How does a small protein hold on to a surface that mixes greasy side chains with charged ones, spread over helices, strands and loops? That is the problem posed by this site on a Pvc16 N-terminal domain-containing protein from Alphaproteobacteria. Every structure here is computed, and every verdict on binding is a prediction from a modeled interface, with nothing measured.

The target reads: MSTALLAASQSVQAVLLAALQADTALGVLFPPLGASVVSLATPDGMVALDQTGVSIWLYRVVRDEQLLNQPPRRLPPDRLQAVPLPMRLHYLVTPMMRGNAGEPAPETDQHVLGAILRTFHRQPSLSGAALAGSLRGTDQRIRVNLESPPIDELARVWDTLDQPYRASLCYEVSVVEVESDRPDAHGPPVLQSEPGLGQASPLLHPAGALP

We start from a 64-residue, two-helix minibinder: SRELEIPQREQNMLIQGANEFMEEYDAAGGGDDSDEELQRKFFARMKEVLAEIKAQREADEAAQ

The predicted pose of the binder on its target:
């Protein structure tokens, strides 16, 4: 069972929540047991659940093309090791703030957008104790980068939600190694380098390389 | 507030759906897909998860 996507999402969630709680102006809105939350649900999910706060929704995953194109690491012939999938995770981050009567609070949303930008500008790399779940205590580093997705992609994302567009930010989290359950051969993985022989250029998958 | 407990189910469903997609995709040998095809398959799976979430909300309302 892979927990890497959950651990990455929880890491981003925890960093943002802590930053909002520490913010001089916004912290009163995000108390430890208060009504405002940082949620991994979608924007429309927060509306359906009558929640106020920030949505961090994992809407897109891609493989890290650069790591897939690097020469495979060589392993000792007497060891079998599943090869992790290097992923880049894309999050739609949407303030869902409300006023005292439950009405939309667009000025507060703008303040929260600013706090999100500052948070990940100040901490664009998460490692060690800042990582959650299965990532905690590993030597992994994940980077949180602000993105501008293509407009047609963003439109498709919002079209799937039962929620009108709201001002939001897109962040890429990279590189997250997702554990692979793919069965290995019972010996050295020369056979695993074959997936690249006919389709991948031989320049990308040298003979005898491990997957 | 007890409001924190209810949303955890939907967050878990979204992340579990994404994890299950990645495990199934890897096991099926999808490594030759373009980035666009992977994104299309992932998005289709997440739409199914969103439909399951909606169905669960409707069932909860019916049970009151």
């Amino acid at each position: 069972m892979s927990t890497a996507l959950l651990a990455a999402s929880q890491s981003v969630q925890a960093v943002l929540l802590a930053a909002l709680q520490a913010d001089t102006a916004l912290g009163v809105l995000f108390p430890p047991l208060g009504a405002s939350v940082v949620s991994l649900a979608t924007p429309d999910g927060m509306v359906a659940l009558d929640q106020t706060g920030v949505s961090i929704w994992l809407y897109r995953v891609v493989r890290d093309e650069q790591l897939l194109n690097q020469p495979p690491r060589r392993l000792p012939p007497d060891r079998l090791q599943a090869v992790p999938l290097p992923m880049r995770l894309h999050y739609l981050v949407t303030p869902m703030m409300r006023g005292n009567a439950g009405e939309p609070a667009p000025e507060t949303d703008q303040h929260v957008l600013g706090a999100i930008l500052r948070t990940f500008h100040r901490q664009p790399s998460l490692s060690g104790a800042a990582l959650a779940g299965s990532l905690r205590g590993t030597d992994q580093r994940i980077r949180v980068n602000l993105e501008s997705p293509p407009i047609d992609e963003l439109a498709r994302v919002w079209d799937t939600l039962d929620q009108p567009y709201r001002a939001s930010l897109c962040y890429e989290v990279s590189v997250v190694e997702v554990e692979s359950d793919r069965p290995d051969a019972h010996g050295p993985p020369v056979l695993q380098s074959e997936p690249g022989l006919g389709q991948a250029s031989p320049l990308l998958h040298p003979a005898g390389a491990l997957p | 507030s007890r409001e924190l407990e209810i949303p955890q189910r939907e967050q878990n469903m979204l992340i579990q759906g994404a994890n299950e997609f990645m495990e199934e995709y890897d096991a099926a040998g999808g490594g030759d897909d373009s980035d666009e095809e992977l994104q299309r398959k992932f998005f289709a799976r997440m739409k199914e998860v969103l439909a399951e979430i909606k169905a669960q909300r409707e069932a909860d309302e019916a049970a009151q």

Substitutions are always in the binder, and each variant is built on and compared with the best design so far, the current lead.

## Variant 1: both helices

We begin with E10D+L38V+F42Y+L50M. Binder E10 rests on target L49, L38 on target V62, and F42 on the target's Y59–V61 strand, while L50 grazes target T42 and T160. The combination is predicted to weaken binding. No reliable pose emerges, so we cannot assign blame.

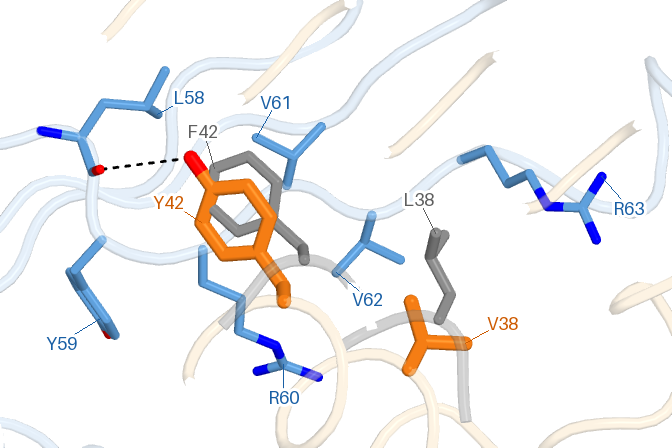
F42Y and L38V beside target L58–R63, with old side chains gray, new ones orange and target residues blue. Here and below, any dashes link polar atoms that lie close in one sampled model; a bond that most other predictions lack is treated as absent in the text.

## Variant 2: the connecting loop

G30S changes a loop glycine that has no lasting target contact. Predicted binding is essentially unchanged. The serine only brushes target R63, probably too lightly to matter.

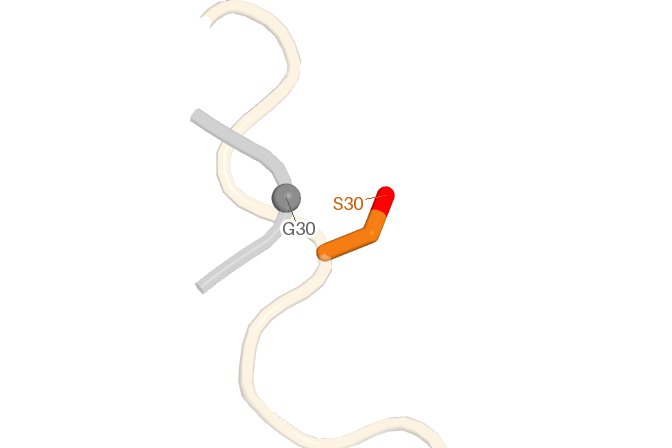
G30S, with no target residue near enough to draw.

## Variant 3: positions 19 and 38

In N19Q+L38A, binder N19 starts out on target L5, hydrogen-bonded to the backbone of target S2, and L38 lies on target V62. This is a poorer predicted binder, with no dependable pose. Either the longer amide or the trimmed leucine could be responsible.

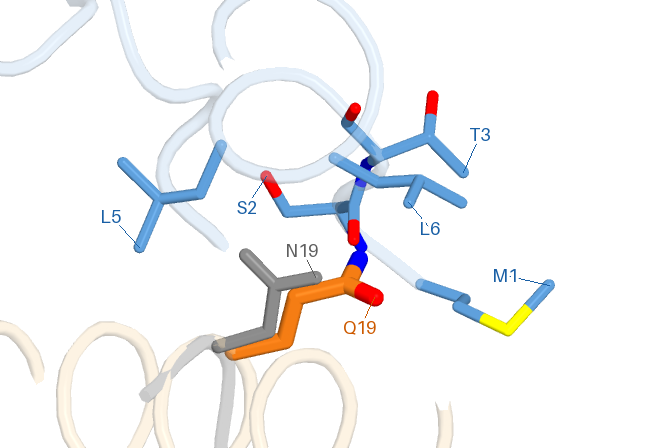
N19Q overlaid on the earlier pose, near target S2, T3, L5 and L6.

## Variant 4: an acid at 19

N19E replaces that same asparagine, the partner of target S2 and L5. The result is expected to be a much stronger binder, and it becomes the current lead. E19 packs against target T3 and L5 and hydrogen-bonds to the backbone of target L6, while binder Q39 gains a bond to the backbone of target Y59.

Why might this work? A target helix begins here, and a helix's first turn has unpaired NH groups and a partial positive charge. A carboxylate is a natural cap for it.

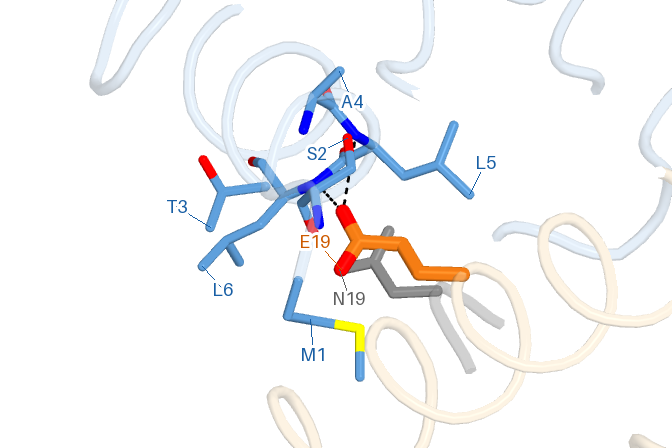
N19E beside target M1–L6.

## Variant 5: positions 10 and 42

E10D+F42R alters the glutamate on target L49 and the ring on target Y59–V61. Binding is predicted to weaken sharply. Without a trustworthy pose we can only infer a cause: arginine beside target R60 may be repelled, though E10D could also contribute.

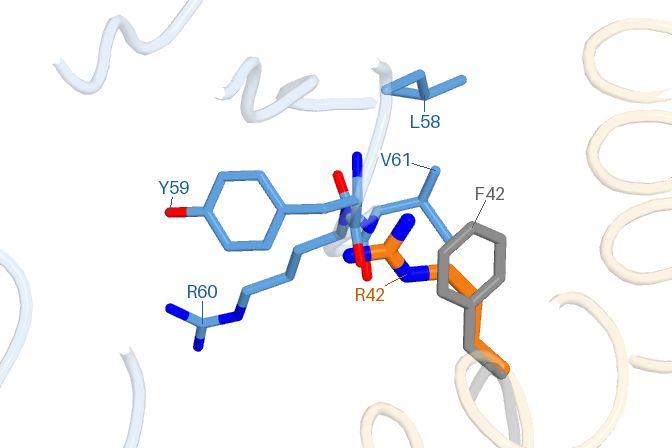
F42R superposed on the earlier pose, beside target L58–V61.

## Variant 6: positions 42 and 50

Now take F42Y+L50I. Binder F42 covers target Y59–V61, and L50 just reaches target T42, W57 and T160. The pair is predicted to strengthen binding, and both are carried forward.

Y42 keeps the ring's packing and adds a hydrogen bond to the backbone of target L58, while I50 settles against target T42 and W57. Binder K54 gains a salt bridge with target D44, although Q39 loses its bond to target Y59. Either substitution could supply the gain. Notice that F42Y also appears in variant 1, whose setback may therefore come from its companions.

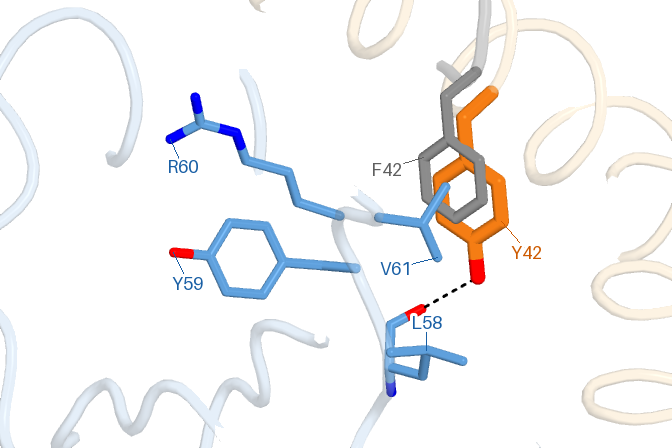
F42Y against target L58–V61.

## Variant 7: positions 7, 11, 36 and 40

Next comes P7L+Q11E+E36D+R40E. Binder P7 touches target L49 and Q51, and Q11 lies along target S39–A41, bonded to the L40 backbone. Neither E36 nor R40 has a steady partner. This is a better predicted binder, and all four join the current lead.

L7 keeps proline's contacts and also reaches target S39, A41 and M46. E11 retains the backbone bond and adds one to target S39. E40 forms a salt bridge with target R156, and D36 stays free. Elsewhere, binder F43 shifts from target T160 toward Y59 and R156, and binder R57 pairs with target D44. Fuller packing and added polar bonds plausibly help, but no substitution is isolated.

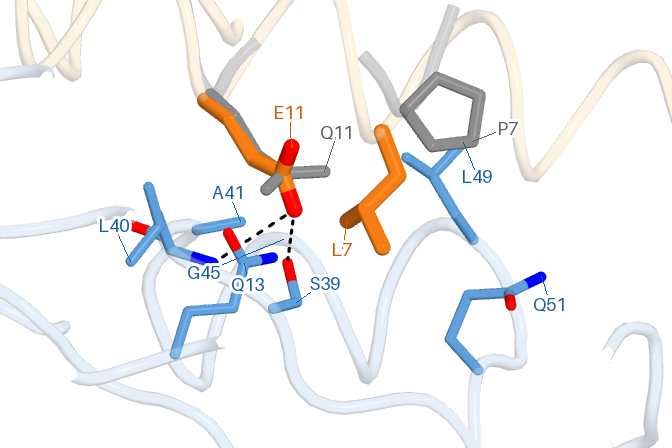
Q11E and P7L among target S39–A41, L49 and Q51.

## Variant 8: positions 3 and 7

With E3Y+L7Q, we change a glutamate that skims target L49 and Q51, and the leucine nestled among target S39, A41, M46, L49 and Q51. We get a far poorer predicted binder. Y3 remains peripheral, and Q7 holds only target Q51, by packing and a hydrogen bond. Lost hydrophobic packing is the likeliest cause, though Y3 may share the blame.

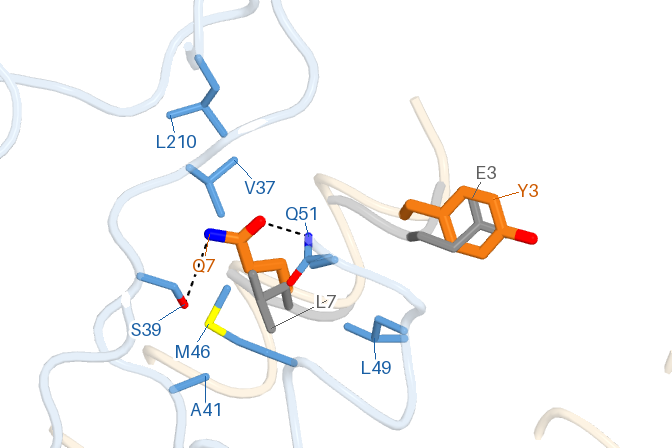
L7Q and E3Y near target A41, M46, L49 and Q51.

## Variant 9: a base at 3

E3R reverses a charge at the fringe of target L49 and Q51. It is expected to be a much weaker binder, and no convincing pose is found. The glutamate's faint contacts do not explain so large an effect.

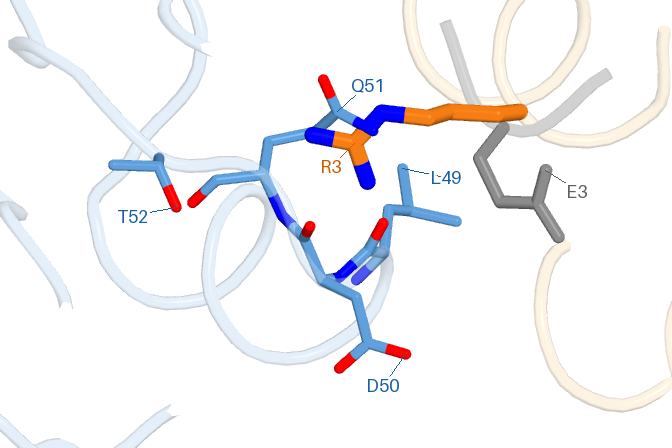
E3R placed on the earlier pose, near target L49–T52.

## Variant 10: positions 11 and 25

Consider E11L+Y25R. Binder E11 hydrogen-bonds to target S39 and the L40 backbone, and Y25 hardly touches target R63. Together they are predicted to weaken binding greatly, and the pose becomes uncertain. Leucine's side chain cannot make those bonds, and arginine might repel target R63.

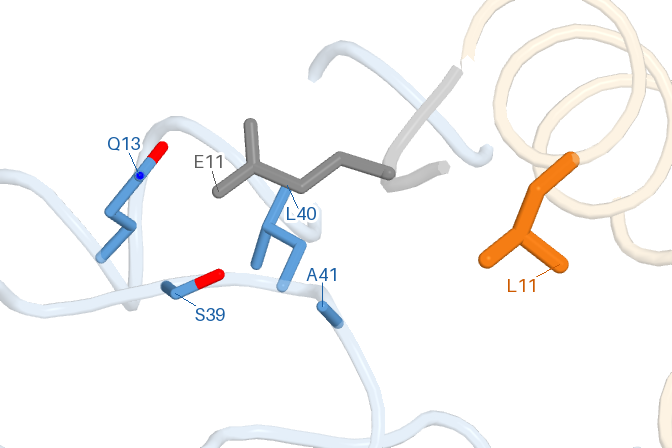
E11L overlaid on the earlier pose, by target Q13 and S39–A41.

## Variant 11: glycine at 40

E40G removes the side chain that pairs with target R156. The variant is expected to bind about as well as the current lead, which stays. G40 has no stable contact, so the bridge seems dispensable, perhaps because water competes for exposed charges.

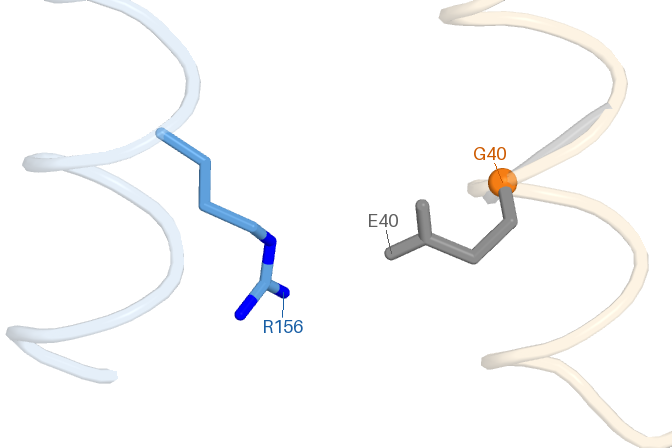
E40G beside target R156.

## Variant 12: positions 11 and 29

E11Y+G29Q replaces the glutamate bonded to target S39 and L40, plus a loop glycine grazing target R63. This one is expected to be a weaker binder. Y11 packs on target L40 and A41 but makes neither hydrogen bond, and Q29 merely brushes target R182. Other contacts shift too, but the missing bonds are a plausible cause.

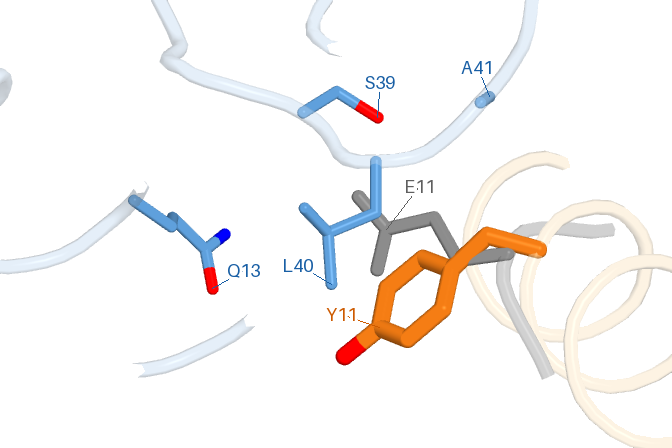
E11Y near target Q13 and S39–A41.

## Variant 13: charges at 43 and 46

In F43E+M46K, the outgoing phenylalanine packs against target Y59, R156 and V157, and the methionine lightly touches target W57. The outcome is a much poorer predicted binder, without a credible pose. Bringing charges onto this largely nonpolar patch probably costs both packing and hydration.

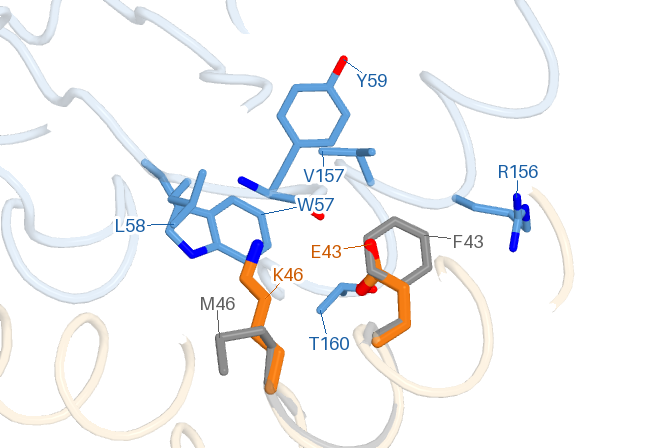
F43E and M46K superposed on the earlier pose, near target W57, Y59, R156 and V157.

## Variant 14: positions 23 and 35

E23A+D35E involves marginal contacts: binder E23 with target M1, and D35 with target R60, V62 and R88. Predicted binding holds roughly level, and neither is kept. A23 has no steady partner, while E35 packs on target V62 and forms a salt bridge with target R60. Binder F43 loses target Y59, so gains and losses may cancel.

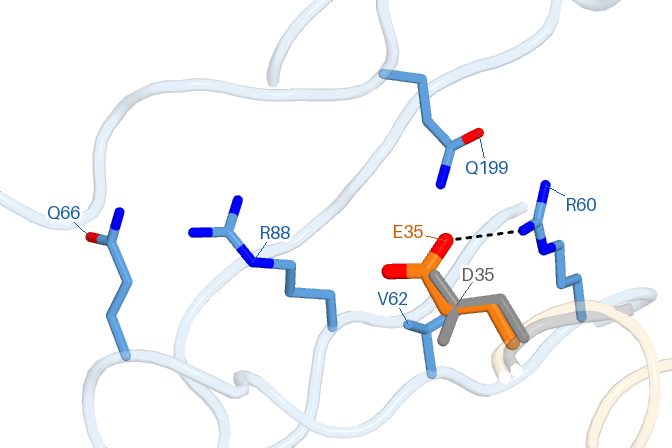
D35E near target R60, V62 and R88.

## Variant 15: positions 3, 19, 22 and 39

Here we make E3Q+E19Q+M22D+Q39F. Binder E3 skims target L49 and Q51, E19 bonds to the backbone of target L5 and L6, M22 packs on target V61 and M87, and Q39 lies on target R60 while bonding to target E153. The set is predicted to weaken binding severely. No pose is reliable, but neutralizing the cap and putting an acid on a greasy patch are both suspects.

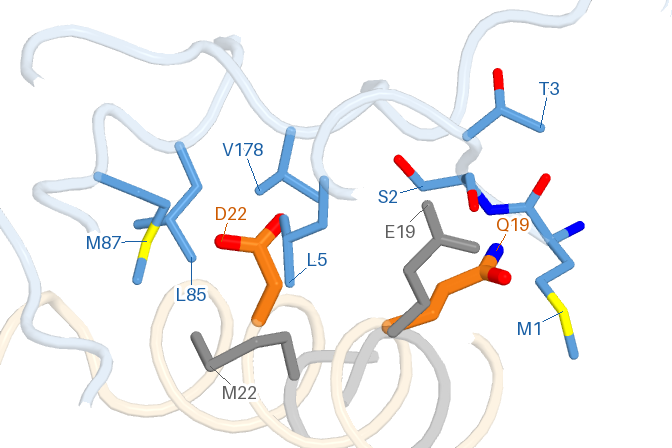
E19Q and M22D placed on the earlier pose, near target T3, L5, L85 and M87.

## Variant 16: positions 7, 11, 25 and 39

Now L7Y+E11L+Y25W+Q39W. Binder L7 sits among target A41, M46 and their neighbors, E11 bonds to target S39 and L40, Y25 grazes target R63, and Q39 bonds to target E153. A far weaker binder is expected.

Y7 retains only target L49 and Q51, and L11 only packs on target L40. W25 lies against target R63 and L85, and W39 against target R60 and E153, without the hydrogen bond. The added bulk apparently cannot replace the lost fit and polar bonds.

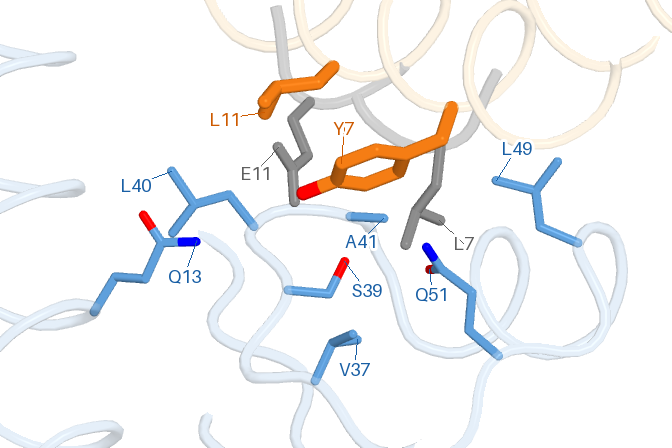
L7Y and E11L near target S39–A41, L49 and Q51.

## Variant 17: a ring at 19

E19Y replaces the glutamate that packs on target T3 and L5 and bonds to the L5 and L6 backbone. On its own, it is predicted to weaken binding markedly. Y19 still packs on target T3 and L5, but the backbone bonds vanish, as do binder E20's contact with target M1 and R57's bridge to target D44. That supports the idea that capping matters more here than packing.

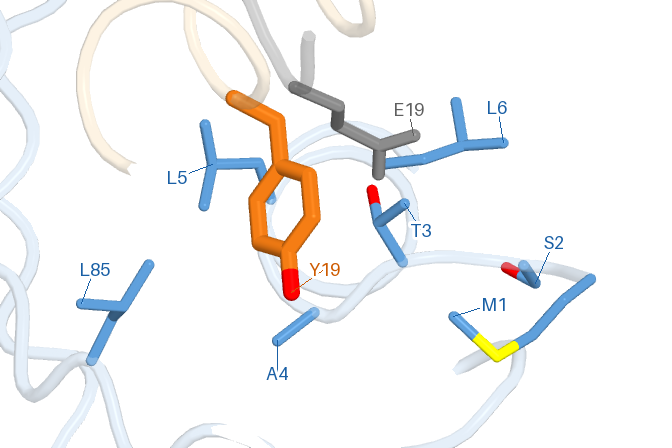
E19Y beside target M1–L6 and L85.

## Variant 18: positions 3 and 43

E3K+F43L changes the glutamate near target L49 and Q51, and the ring on target Y59, R156 and V157. It is neither a better nor a poorer predicted binder, so the current lead stands. K3 forms a salt bridge with target D50, and L43 packs on target R156, V157 and T160. Leucine seems an adequate hydrophobe here, unless K3 masks a loss. Positive charge alone also seems unlikely to explain E3R.

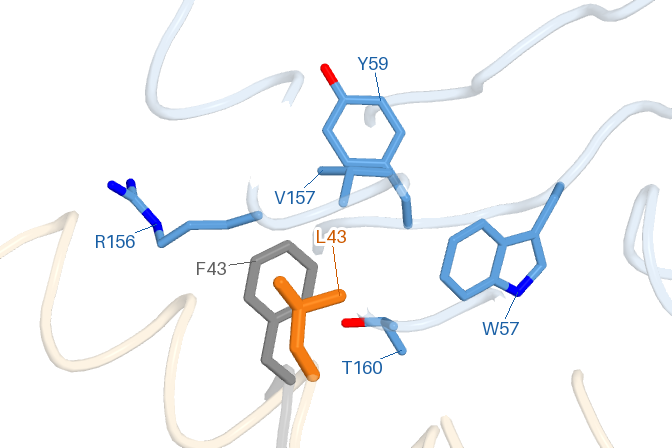
F43L among target Y59, R156, V157 and T160.

## What the target wants

The best design is variant 7, carrying P7L+Q11E+N19E+E36D+R40E+F42Y+L50I. It has a confidently modeled interface and is expected to be a much stronger binder than the start.

Its sequence is: SRELEILQREENMLIQGAEEFMEEYDAAGGGDDSDDELQEKYFARMKEVIAEIKAQREADEAAQ

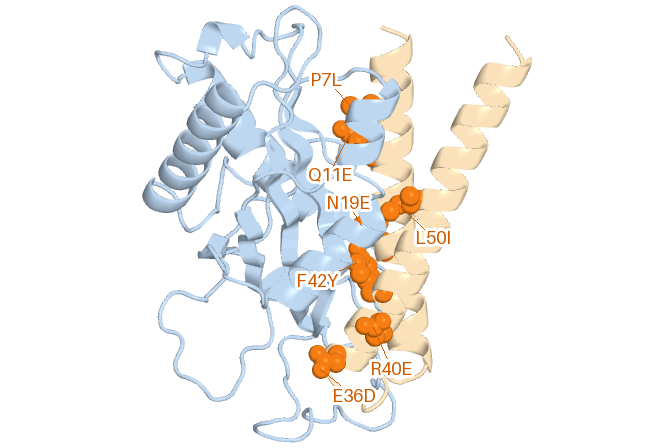
The final complex, with the target pale blue, the binder pale orange and side chains changed from the start as orange spheres.

The predictions most clearly favor glutamate at binder position 19, against the backbone at the start of the target's first helix. With less certainty, because these changes come in groups, they favor leucine at 7 against target A41, M46 and L49, a hydrogen-bonding side chain such as glutamate at 11 for target S39 and L40, and tyrosine at 42 along target L58–V61, accompanied by isoleucine at 50.

They also favor keeping binder M22 on target V61 and M87, L38 on target V62, and a hydrophobe at 43 on target V157. Peripheral salt bridges, such as those from 35 and 40, appear to add little. The changes to avoid are charges at 22, 42 or 43, smaller side chains at 38, arginine at 3, and above all trading the backbone hydrogen bonds at 11 and 19 for hydrophobic bulk.